# Reading the interface between a minibinder and a DUF190 protein

The target, a bacterial DUF190 domain-containing protein: MKLAGEGKLLRIFLGESDKVDHRPLYEVLVESAKKNGLAGATVLRGIEGFGANSRVIHTAKILRLSEDLPIVVEIVDAEDKIKEFLPSVDDLFEKSGSGGMVTIERADIVRYSPGKKQKG

The starting design, a 68-residue minibinder: MIAIARFKTFEEAEAFAQMLLSNGVAEEAYIDFDPDTGEWVVTGETRDEEIYFYYGGKEFKARMEPVQ

Computed backbone of the complex, before any changes:
Amino acid sequence: MKLAGEGKLLRIFLGESDKVDHRPLYEVLVESAKKNGLAGATVLRGIEGFGANSRVIHTAKILRLSEDLPIVVEIVDAEDKIKEFLPSVDDLFEKSGSGGMVTIERADIVRYSPGKKQKG
Amino acid sequence: MIAIARFKTFEEAEAFAQMLLSNGVAEEAYIDFDPDTGEWVVTGETRDEEIYFYYGGKEFKARMEPVQ
């Protein structure tokens, strides 16, 4: 019930080939989110031509050198759930040794319908 | 919000700026050198309230300031 209204959008940016313990890091992140009771997690694969063009001050020609496809794991939940999960994300990046980025932005959850679980 | 992060090396700063831009977290990113501290400073305007960056086995947390 706390999901309707103010929440947070957690985005975890990593590479498709990133691993932890020989498993895809994005797969382990989703499993961890489920274990920690997050409302859900969506894995998005950046194909090509992701969104807005990047502008790096002096290395624009290097931007296309990455062969690893970007992955974004998105989680929308209440702020306290997101904050409780962050240490697990940090631990997974430490264990994997992978580079990445984790961002949190405000999400106004306009509607949340958890199926037939209406609740009272 | 304005994300602000400081790095000991240009390579770290460049990597952070590239991640901001390539992931669409910011549309522009600026890298400046602070001669008083010897650090490379990256700034970028973003919708995000918190940004963590993992690079070279280190974790960096951006300082976030509201846009006036």

The site centres on the target strand running from G100 to R106. Binder strand 4 pairs with it through backbone hydrogen bonds, while binder helix 1 and the following loop cover target F13, M101 and T103. Charged target residues, including K8, K83, D90 and E105, border this patch.

All structures and binding outcomes here are computed predictions, not assay measurements. Residues belong to the binder unless marked as the target's.

## Strand 4 and the loop leading into it

Problem 1. Sort D48→F into one of three predicted bins: stronger binder, weaker binder, or no change.

Solution. Weaker binder, by prediction. Loop residue D48 forms a salt bridge with target R11 and a hydrogen bond with target T103, though it lies near the negative charge of target E105. Phenylalanine rests against target T103 and E105 but makes neither polar bond. The binder shifts, bringing R47 near the like charge of target R11 and breaking the hydrogen bond from Y54 to target D90. The ring may be too bulky here, and the starting design stays.

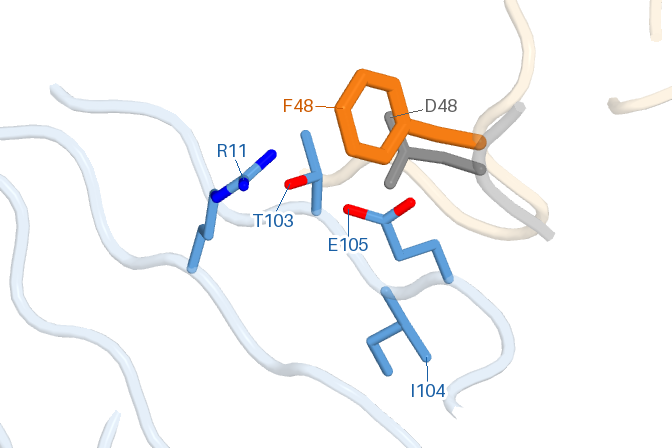
D48→F beside target R11, T103 and E105, with the old side chain gray, the new one orange and target residues blue. In every panel, a dashed line is a polar contact in that particular model; the text goes by what most predictions agree on, which may be fewer bonds.

Problem 2. Do E49→A and I51→Y together make the modelled association less stable?

Solution. Yes, it is predicted to be far less stable. In strand 4, E49 forms a salt bridge with target K8, and I51 sits against target M101 and T103. The variant cannot be placed reliably on the target. A lost charge pair or crowding by tyrosine could be responsible, and neither mutation is kept.

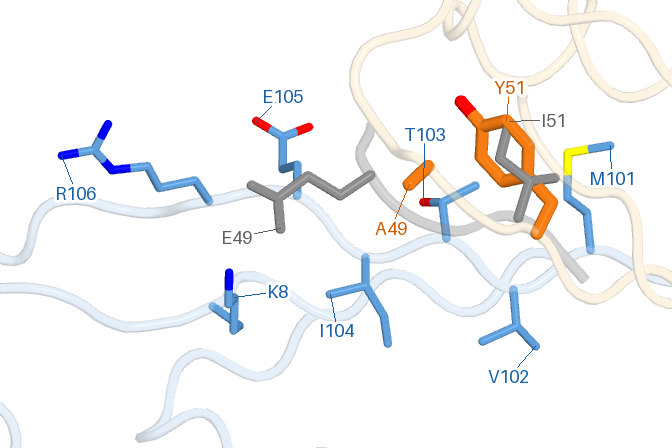
E49→A and I51→Y laid onto the earlier design's pose, near target K8 and M101 through R106.

Problem 3. Is the variant with I51→V and P66→V expected to bind worse?

Solution. Yes, worse in the prediction, with an uncertain binding geometry. Valine offers one carbon less to target M101 and T103. P66 has no lasting target contact, but replacing a proline may loosen its loop. These effects cannot be separated, and both mutations are dropped.

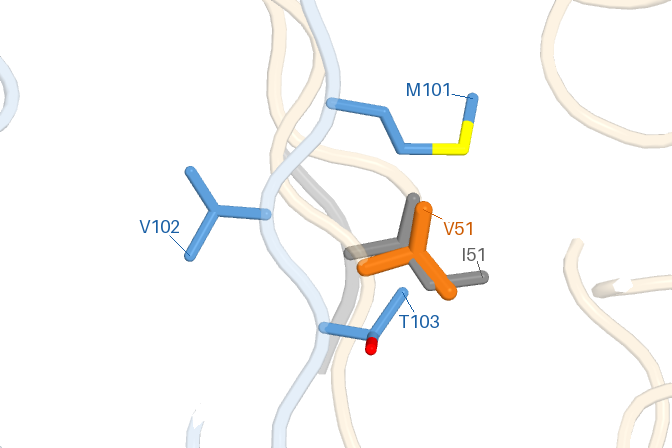
I51→V beside target M101, V102 and T103.

## Strand 2, helix 1 and the approach to strand 4

Problem 4. Is the I31→R variant predicted to be a stronger binder?

Solution. No, it is modelled as far weaker and is set aside. I31, in strand 2, only grazes target I57, and the arginine variant has no dependable placement. So small a contact hardly explains the loss. Perhaps a long, charged side chain disturbs the binder's own fold.

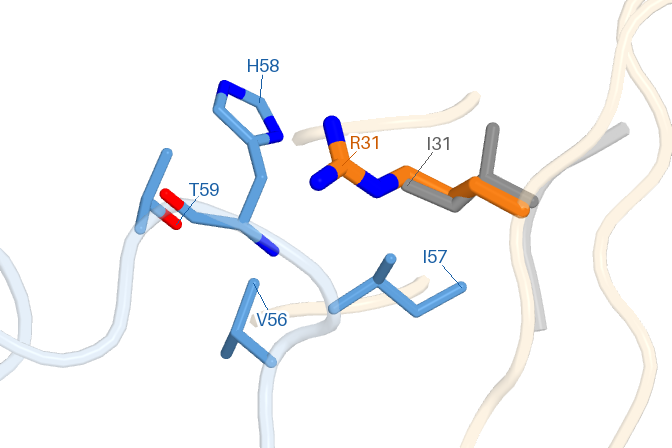
I31→R laid onto the earlier design's pose, near target V56, I57, H58 and T59.

Problem 5. Does predicted binding get worse or better with L20→I?

Solution. Most likely neither. Both isomers reach from helix 1 to target M101, which appears to accept either hydrophobic shape. L20 stays.

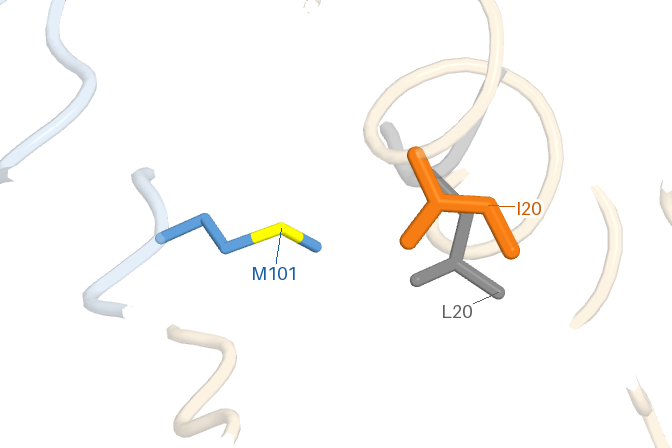
L20→I beside target M101.

Problem 6. Is computed binding lower or higher after D48→A?

Solution. Computed binding is higher, and this becomes the best design so far. Alanine keeps contact with target T103, giving up the salt bridge to target R11 but also removing an acid from beside target E105. The binder shifts, and E49 now lies against target E105. Since phenylalanine also removes the charge yet fares worse, the position seems to suit a side chain that is both neutral and small.

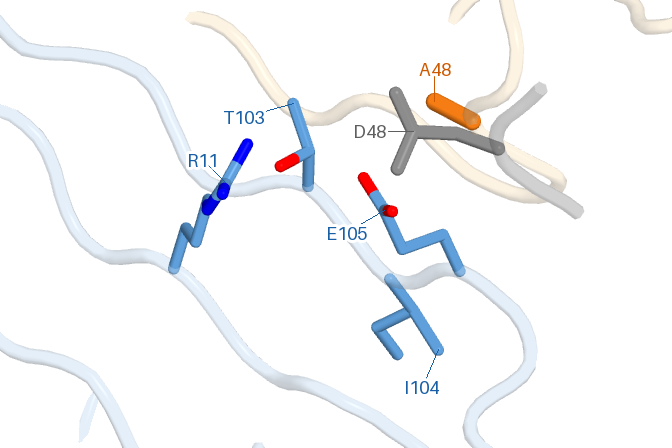
D48→A beside target R11, T103, I104 and E105.

## Helix 1 and the facing target loop

Problem 7. Which predicted bin fits E14→F with E59→D: stronger, weaker, or unchanged?

Solution. Weaker, as modelled, so neither is kept. E14 in helix 1 brushes target K61, whereas phenylalanine finds no consistent partner. In strand 5, D59 remains an acid near target D90, just as E59 is. Losing a weak attraction to target K61 may matter, but this trial isolates neither mutation.

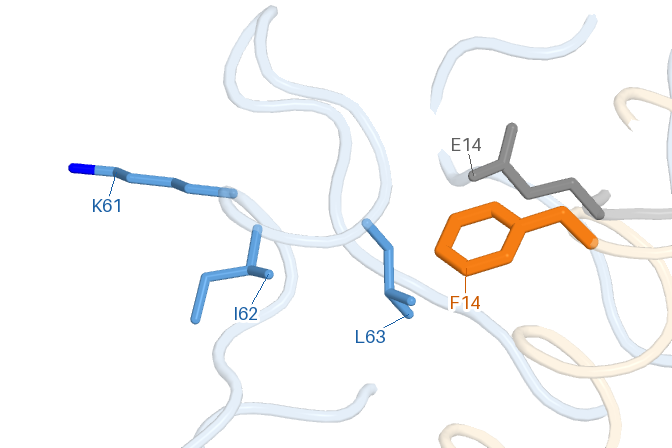
E14→F near target K61, I62 and L63.

Problem 8. Does E14→I alone make the modelled association less stable?

Solution. Yes, predicted stability falls, and E14 stays. Isoleucine makes only glancing contact with target V56, A60 and K61. Both trials that put a hydrophobic residue here fare worse, suggesting that glutamate better suits a peripheral position near a lysine.

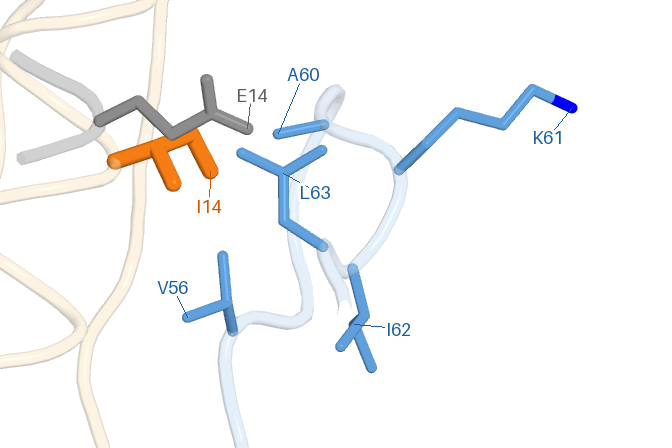
E14→I near target V56, A60 and K61.

Problem 9. Is the variant with Q18→N and Y30→E expected to bind worse?

Solution. No, it is expected to bind better, and both mutations join D48→A in the best design so far. Q18 in helix 1 leans on target L63 and R64, contacts that the shorter asparagine loses as the binder shifts. Position 30, in strand 2, has no persistent target contact before or after. The contacts do not explain the gain, and neither mutation can take sole credit.

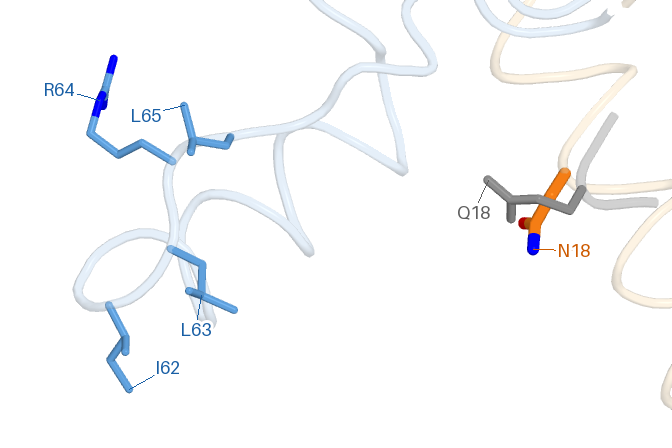
Q18→N near target I62, L63 and R64.

## The charged border and the paired strands

Problem 10. Is the E59→K variant predicted to be a stronger binder?

Solution. Yes, stronger in the model, and K59 is carried forward. E59 in strand 5 places a negative charge near target D90, a helix residue. Lysine instead lies against that aspartate and forms a salt bridge, so exchanging repulsion for attraction is the likely reason. The binder also moves, and N18 gains contact with target I62.

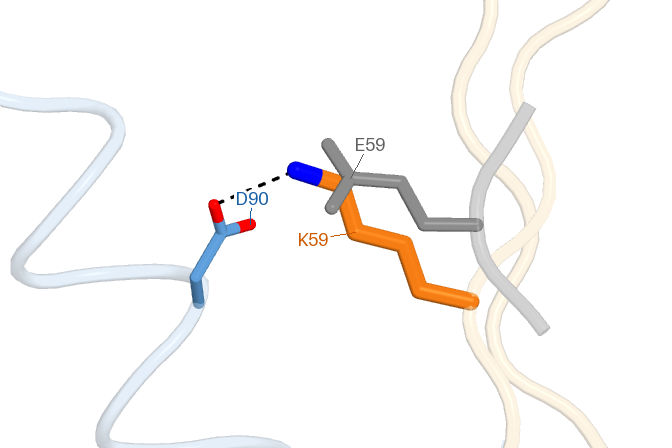
E59→K beside target D90.

Problem 11. Does predicted binding get worse or better with E50→W?

Solution. Worse, most likely, so E50 stays. This strand 4 glutamate forms a salt bridge with target K83. Tryptophan keeps the backbone hydrogen bond to target I104 and spreads across target K83 and L86, but cannot pair charges. The binder shifts, and E49 loses contact with target R106. Extra hydrophobic surface apparently does not repay these losses.

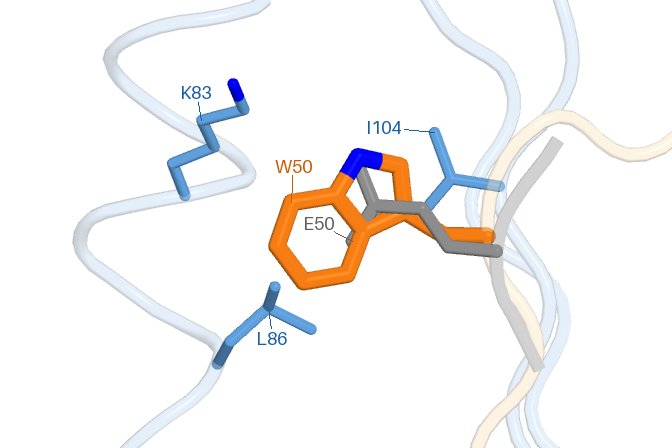
E50→W beside target K83, L86 and I104.

Problem 12. Is computed binding lower or higher after V25→M and E49→S?

Solution. Computed binding is far lower, and both are discarded. At loop position 25, methionine meets target F13 and T103, as valine does. Serine at 49 retains the backbone pairing with target I104 and adds a hydrogen bond to that backbone, but loses the salt bridge to target K8 and contact with target E105 and R106. Elsewhere, E30 reaches target I57. The lost salt bridge is a plausible cause, although methionine's length may also hurt.

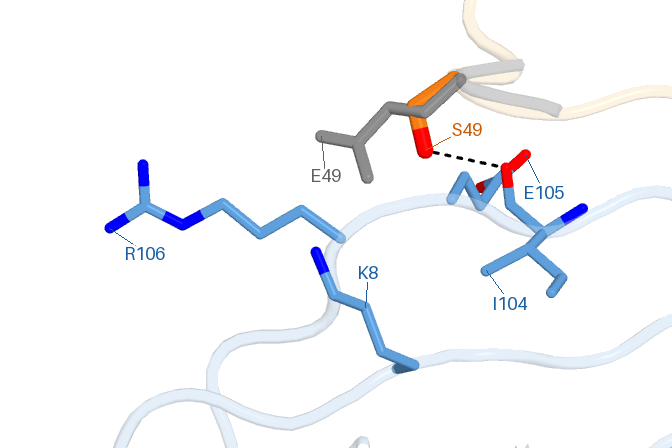
E49→S beside target K8, I104, E105 and R106.

Problem 13. Sort Y52→F by its predicted effect: stronger binder, weaker binder, or no change.

Solution. Essentially no change is predicted. Either strand 4 residue rests on target L86 and V102 and pairs with the latter's backbone. The hydroxyl therefore seems dispensable, though Y52 is retained.

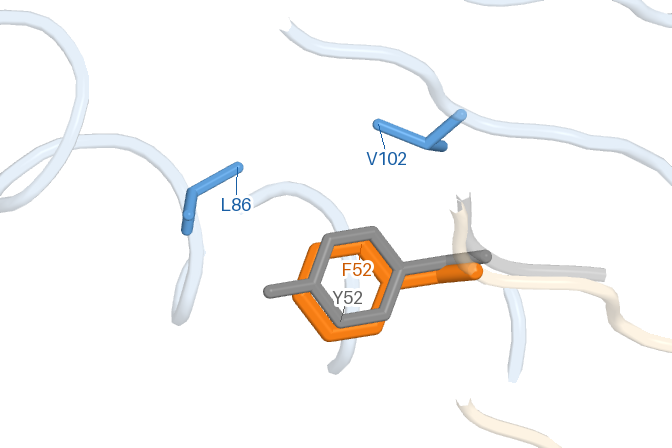
Y52→F beside target L86 and V102.

## The loop after helix 1 and the edge of strand 4

Problem 14. Does E28→D make the modelled association less stable?

Solution. No, predicted stability is about the same. Either acid only skims target R55 from this loop, so side-chain length probably matters little. E28 stays.

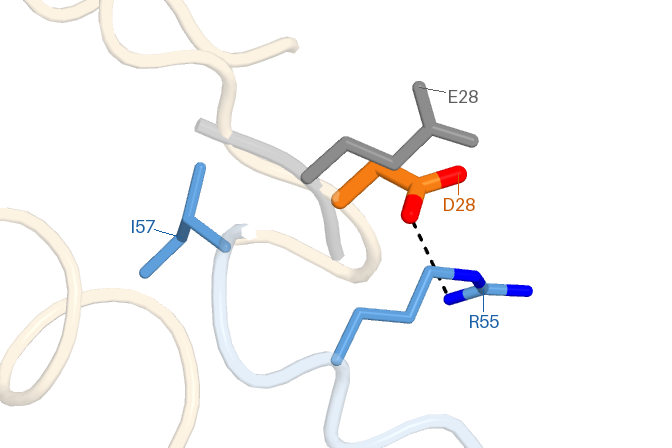
E28→D near target R55 and I57.

Problem 15. Is the Y55→L variant expected to bind worse?

Solution. No, it is expected to bind about equally. Although position 55 belongs to strand 4, neither side chain consistently engages the target, which may explain the tolerance. Y55 stays.

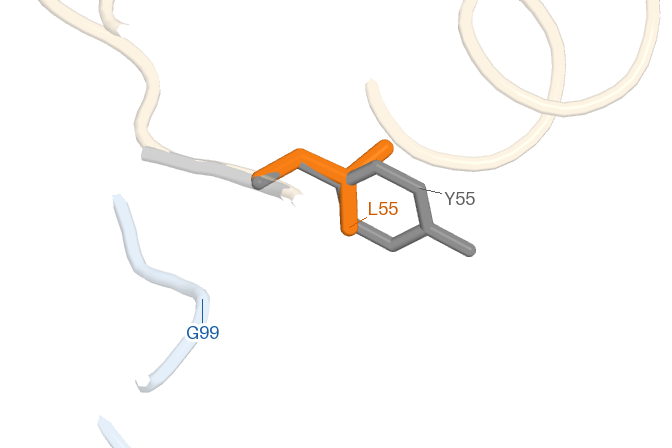
Y55→L near target G99.

Problem 16. Is the V25→F variant predicted to be a stronger binder?

Solution. No, it is modelled as far weaker, and V25 stays. Phenylalanine keeps valine's contacts with target F13 and T103 and adds target M101, while N18 loses target I62. Together with the trial containing V25→M, this suggests a snug space where a larger side chain touches more but fits less well.

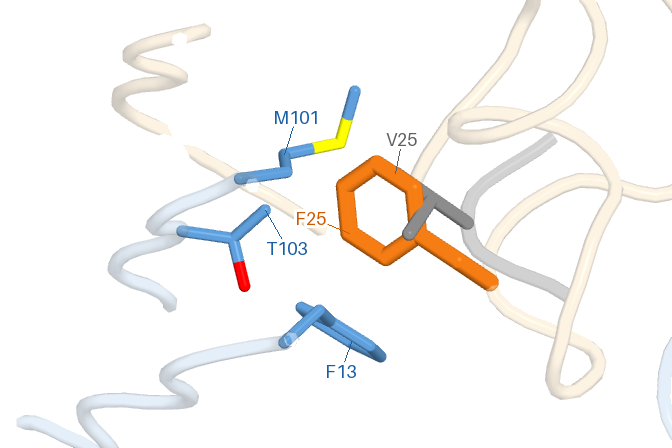
V25→F beside target F13, M101 and T103.

Problem 17. Does predicted binding get worse or better with E27→D?

Solution. Most likely neither. The mutation preserves the charge of a loop position that holds no regular target contact in either form. E27 stays.

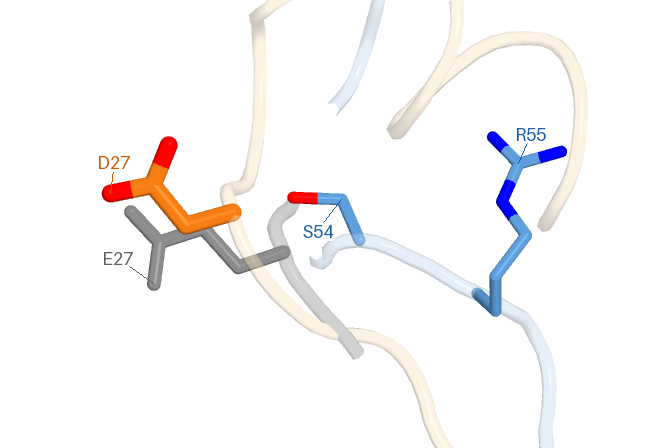
E27→D near target S54 and R55.

## The whole interface

The best design overall comes from trial 10. It carries Q18→N, Y30→E, D48→A and E59→K, has a confidently modelled interface, and is predicted to bind far better than the start.

Its sequence: MIAIARFKTFEEAEAFANMLLSNGVAEEAEIDFDPDTGEWVVTGETRAEEIYFYYGGKKFKARMEPVQ

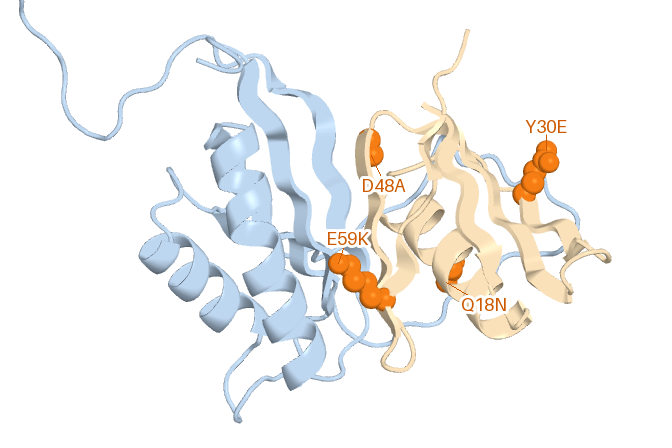
The final complex, with the target pale blue, the binder pale orange and side chains that differ from the start as orange spheres.

The predictions favor a binder strand whose E49, Y52 and Y54 pair with the backbone of target I104, V102 and G100. Hydrophobic F16, M19, L20 and I51 cover target M101, while compact V25 meets target F13 and T103. An aromatic ring at 52 lies against target L86, and Y54 contacts target F93 and hydrogen-bonds to target D90.

Around this core, they favor complementary charges: E49 for target K8, E50 for target K83 and K59 for target D90. Position 48 does best small and neutral, and I31 is worth preserving despite its slight contact. The predictions argue against bulk at 25 or 48, hydrophobic residues at 14, an acid facing target D90, and trading the salt bridge at 50 for a large ring.